# Swapping residues in a nanobody against a Bacillaceae MPN domain protein

The target is an MPN domain-containing protein from Bacillaceae, and the binder is a 125-residue nanobody. Numbering is sequential along each chain.

Target sequence: MFRELRVPLNPDAGAAAAVNQKFDFYNKNVVYINRSVLNEIINHCREDLPYEACGLLSGQHGRNEMMWKIRSTEKSPTSFAMDMKQVSAALSGMKKLSQTMTGMYHSHPSAAPLPSRDDIRNFHDPAAAYFIISFANRKTSVKCFKIIDHKAFQVKFEVIR

Starting nanobody: DVQLVESGGGLVNPGGSLRLSCAASGRTFSDNVYGWFRQAPGKEREFVVAIDSGGDTDDAVSLEGRFTISRDNAKNTVYLQINSLRPEDTAVYYCASSEYYIDNVADPASQFEYWGQGTLVTVSS

This is the structural model for those sequences.
């Protein structure tokens, strides 16, 4: 349960160095999330079963301090699409609170907590924390990723008060 | 809320064995993750072992497999079996729980939401 996972890139030395530099730039610090926010995320995802749920995270100084529930325009156990009116409203709310978007989440009702090909393709913020909540195998699990140049890297995170 | 009460601590001889119990109260026991931590006098609390809702376990490598966690969902009880006891195992042992598993957490204690009061294990020298 408590292991750091980093999948090494197969080295072509020049290509590997460029990707590693970009990852190091966007992953300088441990990702933080407030315990209350993580609990809100999990409760939202649990309430939306058997469908995928989603939302945005915000805070100051790069910490995930507030959750913004976003309606999925798809009722699907295997996909989601964020309601863009609610996304726009959340971003405006973050500005009013002097917060920035620091992450997002979505759930996998039946799949492992790993981003799908579509998840990777559709997300374009390499600085943001990408949380996946899975209910596969009758357990609730959480993983965090950064998505950089259409590749997902699992990152460790700290739950704070 | 979840309440956790540890029992079974006491004085034991080196080389002996001891089983600690953690009685959990709460309606989601079968879905919970449980763990054991310990704190020796003058030291930081350290992770010992954890068990998820599916029965998969993870233990601290430095403890060389001497600590085994198990769960009995019918009794709402989690156990820690400690074998081949050494004086350095003297510590207060804490049961902990959470409603979810966090993979790749930076500090193992961050995984856990609820904590027991602890039970003292003393291994004579």
């Amino acid at each position: 349960m408590f292991r750091e996972l980093r999948v090494p890139l197969n080295p072509d030395a020049g290509a590997a160095a460029a990707v590693n530099q970009k990852f190091d730039f966007y992953n300088k610090n441990v990702v933080y999330i407030n315990r209350s926010v993580l609990n809100e995320i999990i409760n939202h995802c649990r309430e939306d079963l058997p469908y995928e749920a989603c939302g945005l995270l915000s805070g100051q100084h790069g910490r995930n301090e507030m959750m913004w529930k976003i309606r999925s325009t798809e009722k699907s156990p295997t996909s989601f699409a964020m309601d863009m009116k609610q996304v726009s409203a959340a971003l405006s709310g973050m500005k009013k609170l002097s917060q920035t978007m620091t992450g997002m989440y979505h759930s996998h009702p039946s799949a492992a907590p790993l981003p799908s090909r579509d998840d990777i393709r559709n997300f374009h913020d390499p600085a943001a924390a990408y949380f996946i909540i899975s209910f596969a195998n009758r357990k609730t699990s959480v993983k965090c990723f950064k998505i950089i140049d259409h590749k997902a890297f699992q990152v460790k995170f700290e739950v704070i008060r | 809320d979840v309440q956790l009460v540890e029992s079974g601590g006491g004085l034991v001889n080196p080389g002996g064995s001891l089983r600690l119990s953690c009685a959990a109260s709460g309606r989601t026991f079968s879905d919970n993750v449980y763990g054991w931590f310990r704190q020796a006098p003058g030291k930081e609390r350290e992770f010992v072992v954890a068990i998820d809702s599916g029965g998969d376990t993870d233990d601290a490598v430095s403890l060389e497999g001497r600590f085994t966690i198990s769960r009995d969902n019918a009794k709402n009880t989690v156990y820690l079996q400690i074998n081949s006891l050494r004086p350095e195992d003297t510590a207060v042992y804490y049961c902990a729980s959470s409603e979810y598993y966090i993979d790749n957490v930076a500090d193992p204690a961050s995984q856990f939401e609820y904590w027991g009061q602890g039970t003292l294990v003393t291994v004579s020298s």

In the starting model, CDR3 does most of the work. Its backbone pairs with the target's strands at T140, V142 and F157, while Y100 reaches a helix through R35, L38, N39 and I42. D103 forms a salt bridge with the target's K143. CDR2 sits to one side, where D52 pairs with K139 in a loop. Several binder residues, F47 and F112 among them, lean on F2 near the target's N-terminus.

The poses and the effects of every swap were worked out by computational scoring of the interface, not by experiment. Whether any of these designs really binds is unknown.

## CDR2 and the middle of CDR3

The S53P, I102L and A106G variant was predicted to bind the target better. In the old model, CDR2's S53 made only marginal contact with R138 and K139, and P53 had no lasting contact. In CDR3, I102 touched F157 alone, whereas L102 also reached L38 and V142. G106 kept the backbone pairing with F157 but lost A106's contact with E158. The wider greasy contact of leucine may have helped, though the three swaps came together and can't be separated here. All three went into the baseline.

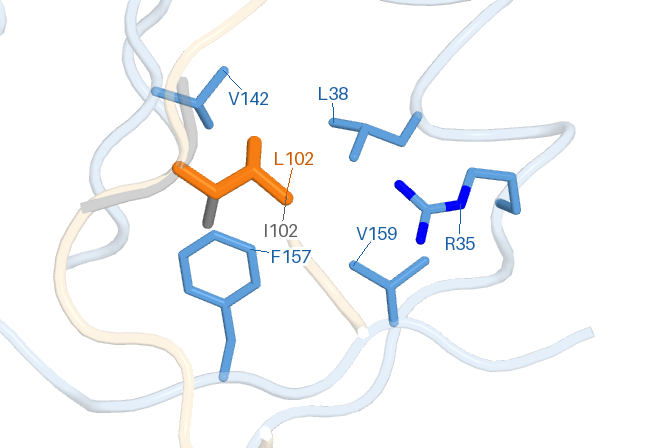
The I102L swap in CDR3, with the old side chain in gray, the new one in orange and target residues R35, L38, V142, F157 and V159 in blue. Only one of the repeated predictions is pictured each time, with dashes for its possible hydrogen bonds; the text goes by what most predictions agree on, which may be fewer bonds.

Next came D103E, in CDR3. The variant's predicted grip on the target was much looser than before. D103 had paired with V142 through its backbone and held K143 with a salt bridge. For E103 the model offered no trustworthy placement. Glutamate keeps the negative charge, so its extra length is the likelier problem. The baseline kept D103.

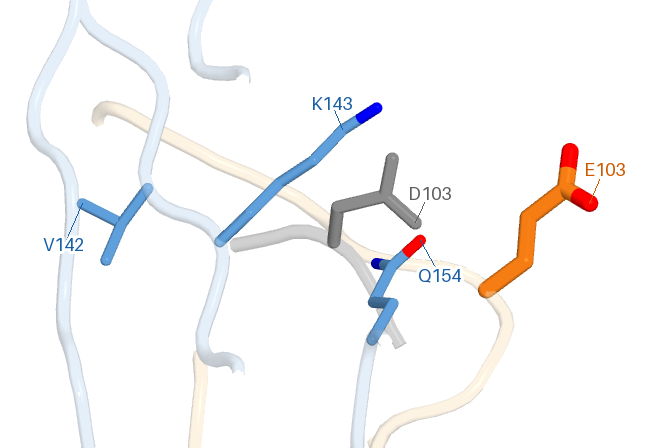
The D103E swap laid onto the earlier design's pose, with target residues V142, K143 and Q154.

The Y101F variant binds the target better, probably, going by the model. Y101 lay against K139, with its backbone paired to T140 and V142. F101 kept that pairing and moved its ring onto F2 and S141. The tyrosine's hydroxyl had no hydrogen bond to the target in the baseline, so losing it probably cost little. Nearby, D103 gained a hydrogen bond to Q154, and N104 gained contacts with R3. F101 was carried forward.

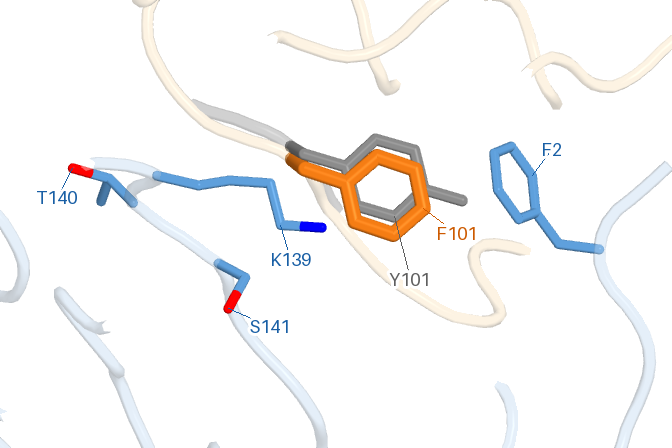
The Y101F swap in CDR3, with target residues F2, K139, T140 and S141.

## The CDR2 edge

Owing to D52L, the complex was predicted to weaken greatly. D52 sits in CDR2 and made a salt bridge with the target's K139. L52 could not be placed with confidence. Leucine has no charge to offer a lysine, which probably explains much of the loss. D52 stayed.

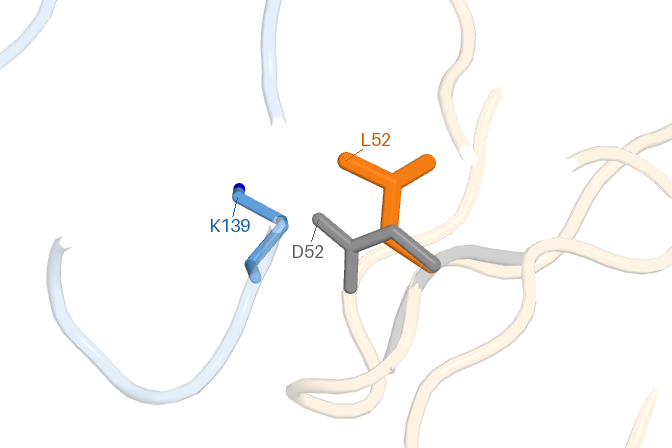
The D52L swap laid onto the earlier design's pose, with target residue K139.

The G54N variant was predicted to bind the target better. G54, also in CDR2, had no lasting contact with the target. The side chain of N54 made a hydrogen bond to the backbone of N137, in the same loop as K139. A polar side chain where there had been none is a plausible reason. Elsewhere, the backbone of E99 gained a hydrogen bond to R46, while D58 lost its bond to the backbone of M1. N54 joined the baseline.

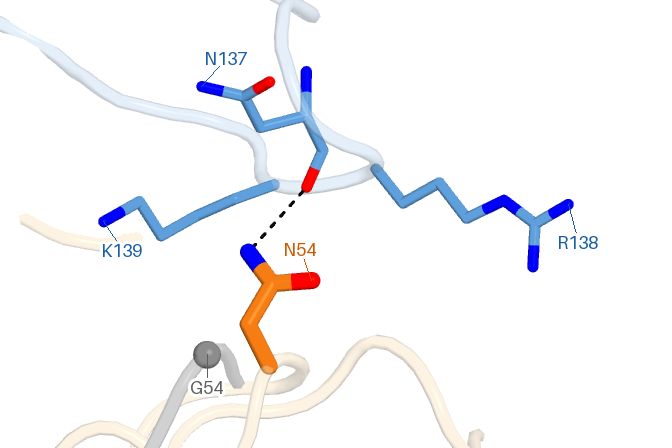
The G54N swap in CDR2, with target residues N137, R138 and K139.

With D52K and N54E together, the variant's modelled grip on the target was much looser than before. The baseline had D52 paired with K139 and N54 bonded to the backbone of N137, and neither new side chain settled into a reliable position. K52 would put a positive charge near a positive K139, a likely source of trouble. The share due to N54E can't be told from this pair. Both swaps were dropped.

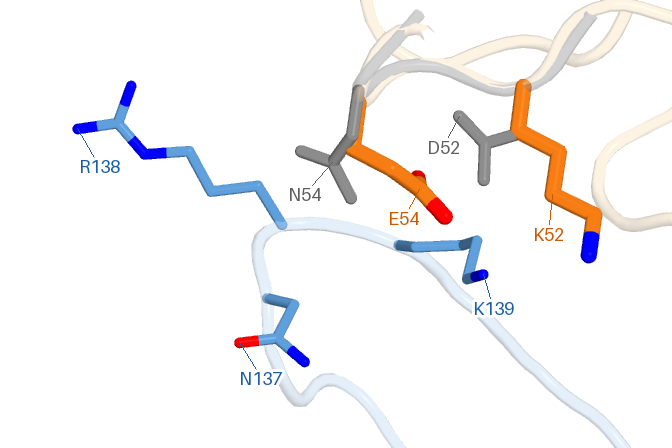
The D52K and N54E swaps laid onto the earlier design's pose, with target residues N137, R138 and K139.

## CDR3 and CDR2 revisited in pairs

The D103Q and G106R variant binds the target much worse, probably, according to the prediction. D103 had its salt bridge with K143, a hydrogen bond to Q154 and backbone pairing with V142; G106 had backbone pairing with F157. The model was unsure of both replacements. Glutamine gives up the charge facing K143, and arginine is far bulkier than glycine, so either could be to blame. The baseline was unchanged.

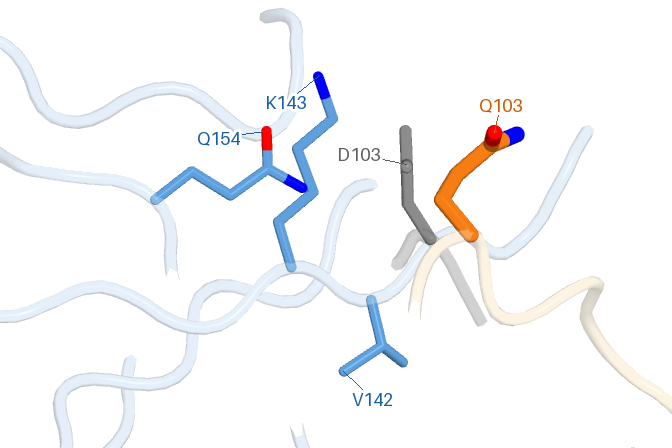
The D103Q swap laid onto the earlier design's pose, with target residues V142, K143 and Q154.

Owing to N54K and D107G, the complex was predicted to weaken greatly. N54 had its bond to the backbone of N137, and D107, in CDR3, used its own backbone to bond with E158. Neither contact could be confirmed in the new model. Lysine brings a positive charge close to R138 and K139, which may have hurt, but D107G could also have contributed. Neither swap was kept.

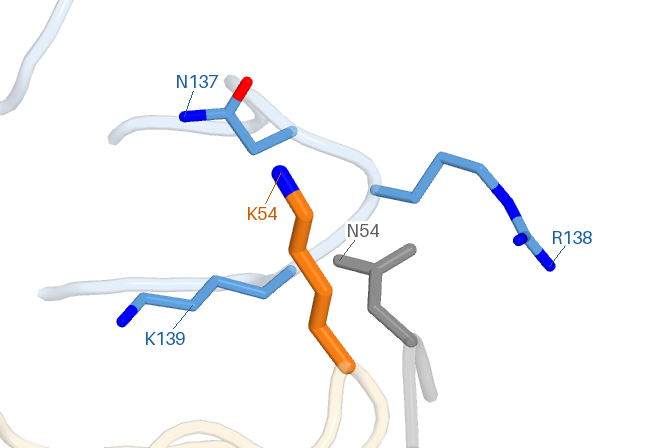
The N54K swap in CDR2, with target residues N137, R138 and K139.

## The hydrophobic pair, 101 and 102

The F101G variant was predicted to bind the target much worse. F101's steady contacts in the baseline were now the backbone pairs with T140 and V142. With G101, the model no longer gave a dependable pose. Glycine removes the whole aromatic side chain, so the ring probably matters even though the contacts at this stage don't show how. F101 remained.

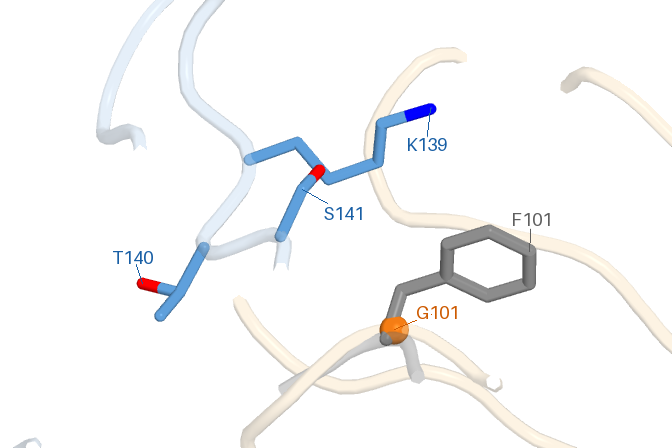
The F101G swap laid onto the earlier design's pose, with target residues K139, T140 and S141.

With L102N, the variant's predicted grip on the target was much looser than before. L102 nestled among L38, V142 and F157, all hydrophobic. N102 had no dependable position. A polar amide is a poor match for such greasy surroundings, which likely accounts for the drop. L102 was retained.

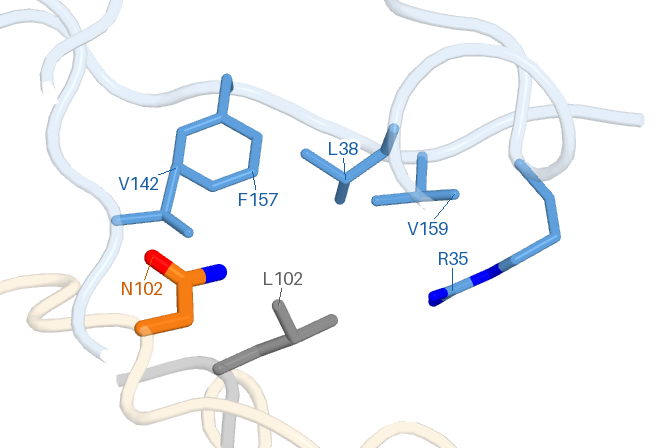
The L102N swap in CDR3, with target residues R35, L38, V142, F157 and V159.

The L102I variant binds the target worse, probably, in the model's estimate. I102 held on to F157 but gave up L38 and V142. The neighbors suffered too: E99 lost its backbone bond to R46, and N104 lost its bonds to V155 and F157. Isoleucine is as greasy as leucine, so the difference probably lies in side-chain shape. The baseline still had L102.

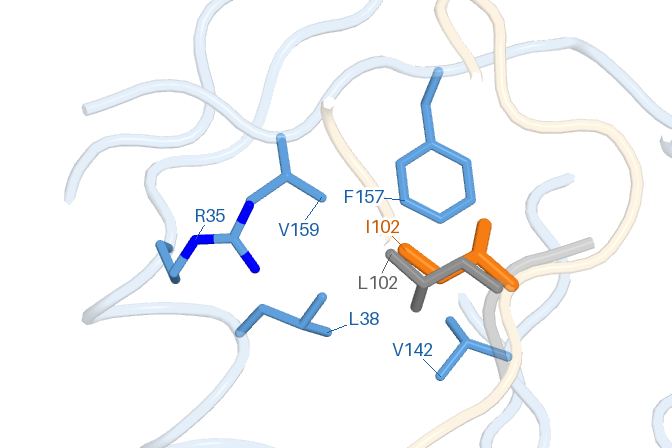
The L102I swap in CDR3, with target residues R35, L38, V142, F157 and V159.

## The far side of CDR3, and back to 101

Owing to V105I and S110G, the complex was predicted to strengthen. V105 had only loose contact with the stretch from K156 to V159, while I105 settled against V159. S110 also touched V159; G110 lost that contact but kept its backbone bond to R35. Isoleucine's extra bulk may have filled space beside V159, though the pair was not split to check. Both swaps were carried forward.

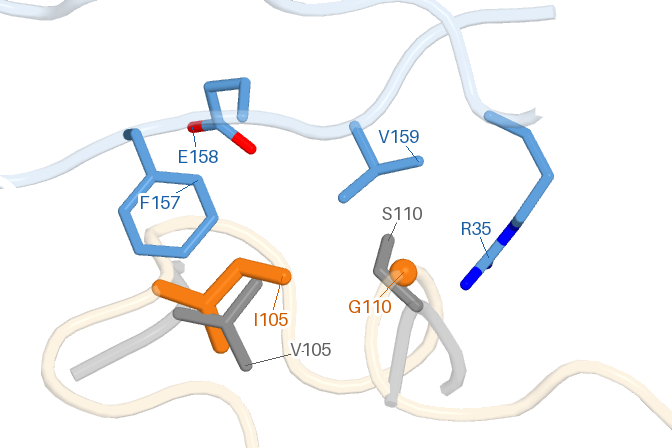
The V105I and S110G swaps in CDR3, with target residues R35, F157, E158 and V159.

The F101T variant was predicted to bind the target much worse. T101 preserved the backbone pairing with T140 and V142, so that pairing is evidently not enough by itself. Around it, D103 lost its bond to Q154, and N104 shifted from K156 toward Y26 and Q154. Threonine is small and has no ring, which is the probable reason. F101 stayed in place.

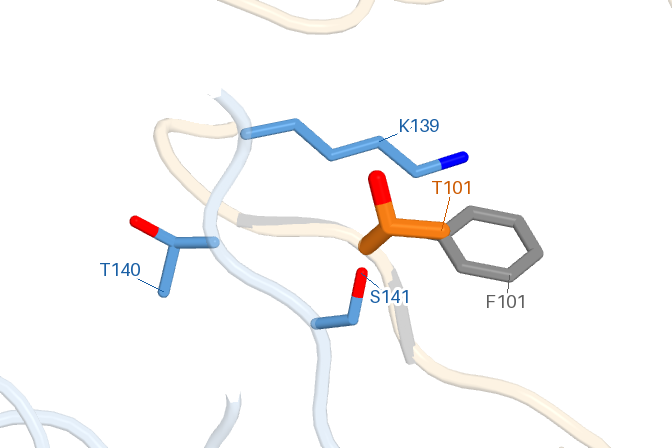
The F101T swap in CDR3, with target residues K139, T140 and S141.

## The helix contact at 100, and back to 103

With Y100F, the variant's predicted grip on the target was looser than before. Y100 made hydrogen bonds to R35 and N39 and lay against L38, I42 and T140. F100 kept the hydrophobic contacts but lost both hydrogen bonds, and E113 picked up a bond to N39. The missing hydroxyl is the likely cause. Y100 was kept.

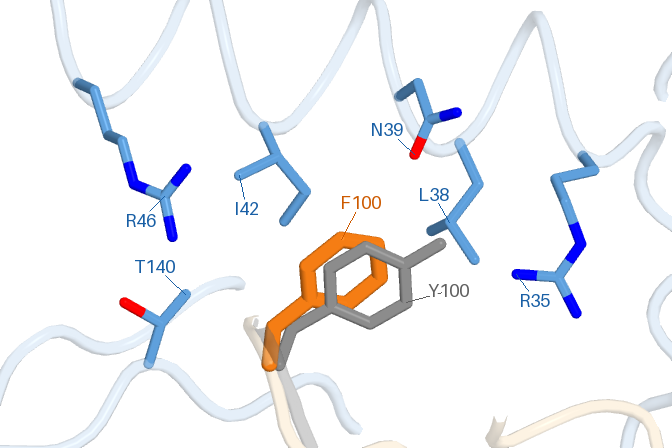
The Y100F swap in CDR3, with target residues R35, L38, N39, I42, R46 and T140.

The Y100D variant binds the target much worse, probably, by the same modelling. D100 had no pose worth trusting. Aspartate is small and charged, so it can't replace the ring that rested against L38 and I42. Y100 remained in the baseline.

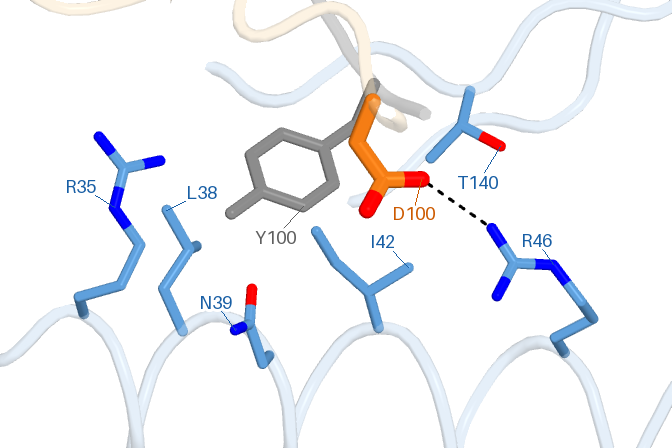
The Y100D swap in CDR3, with target residues R35, L38, N39, I42, R46 and T140.

Owing to D103L, the complex was predicted to weaken greatly. D103 still had its salt bridge with K143 and its bond to Q154, and L103 could not be positioned reliably. Leucine can make neither of those polar contacts, a likely reason for the loss. D103 stayed.

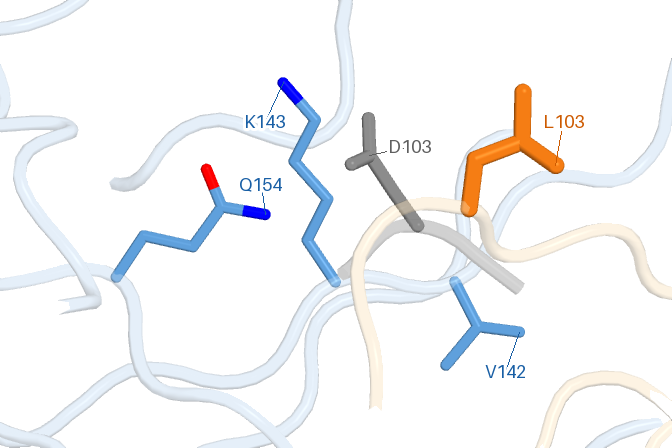
The D103L swap laid onto the earlier design's pose, with target residues V142, K143 and Q154.

The best design overall therefore carries S53P, G54N, Y101F, I102L, V105I, A106G and S110G. It was predicted to bind far better than the starting nanobody.

Final nanobody: DVQLVESGGGLVNPGGSLRLSCAASGRTFSDNVYGWFRQAPGKEREFVVAIDPNGDTDDAVSLEGRFTISRDNAKNTVYLQINSLRPEDTAVYYCASSEYFLDNIGDPAGQFEYWGQGTLVTVSS

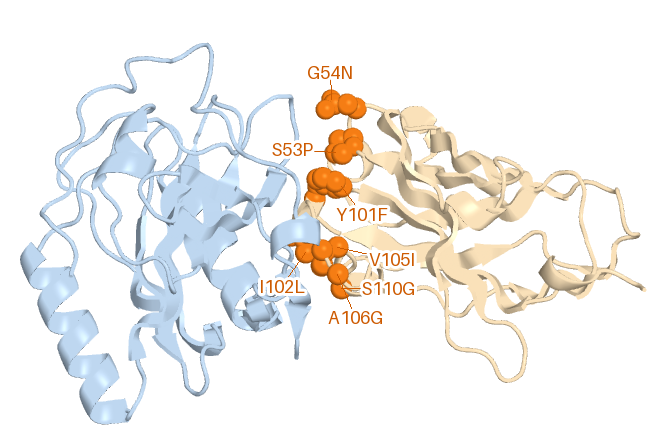
The whole final complex, with the target in pale blue, the binder in pale orange and the side chains that differ from the start as orange spheres.

## What this target wants from a binder

The predictions favor a CDR3 that pairs its backbone with T140, V142 and F157 and puts a specific side chain at each key position. Position 100 wants tyrosine: the ring suits L38 and I42, and the hydroxyl suits R35 and N39. Position 101 wants an aromatic, with phenylalanine ahead of tyrosine; glycine and threonine both fared much worse. Position 102 wants leucine, since isoleucine lost ground and asparagine lost far more.

Position 103 wants aspartate, opposite K143. Glutamate was too long, it seems, and leucine lacks the charge. Glutamine also failed in the predictions, but alongside G106R.

In CDR2, the predictions favor an acid at 52 to meet K139 and asparagine at 54 to reach N137. Avoid a hydrophobic residue at 52, and be wary of added positive charge near R138 and K139, though both lysine swaps there were tested with a partner.

The rest is less certain. Isoleucine at 105 and glycine at 110 arrived together, as did proline at 53 and glycine at 106 with L102, so their separate worth is unknown.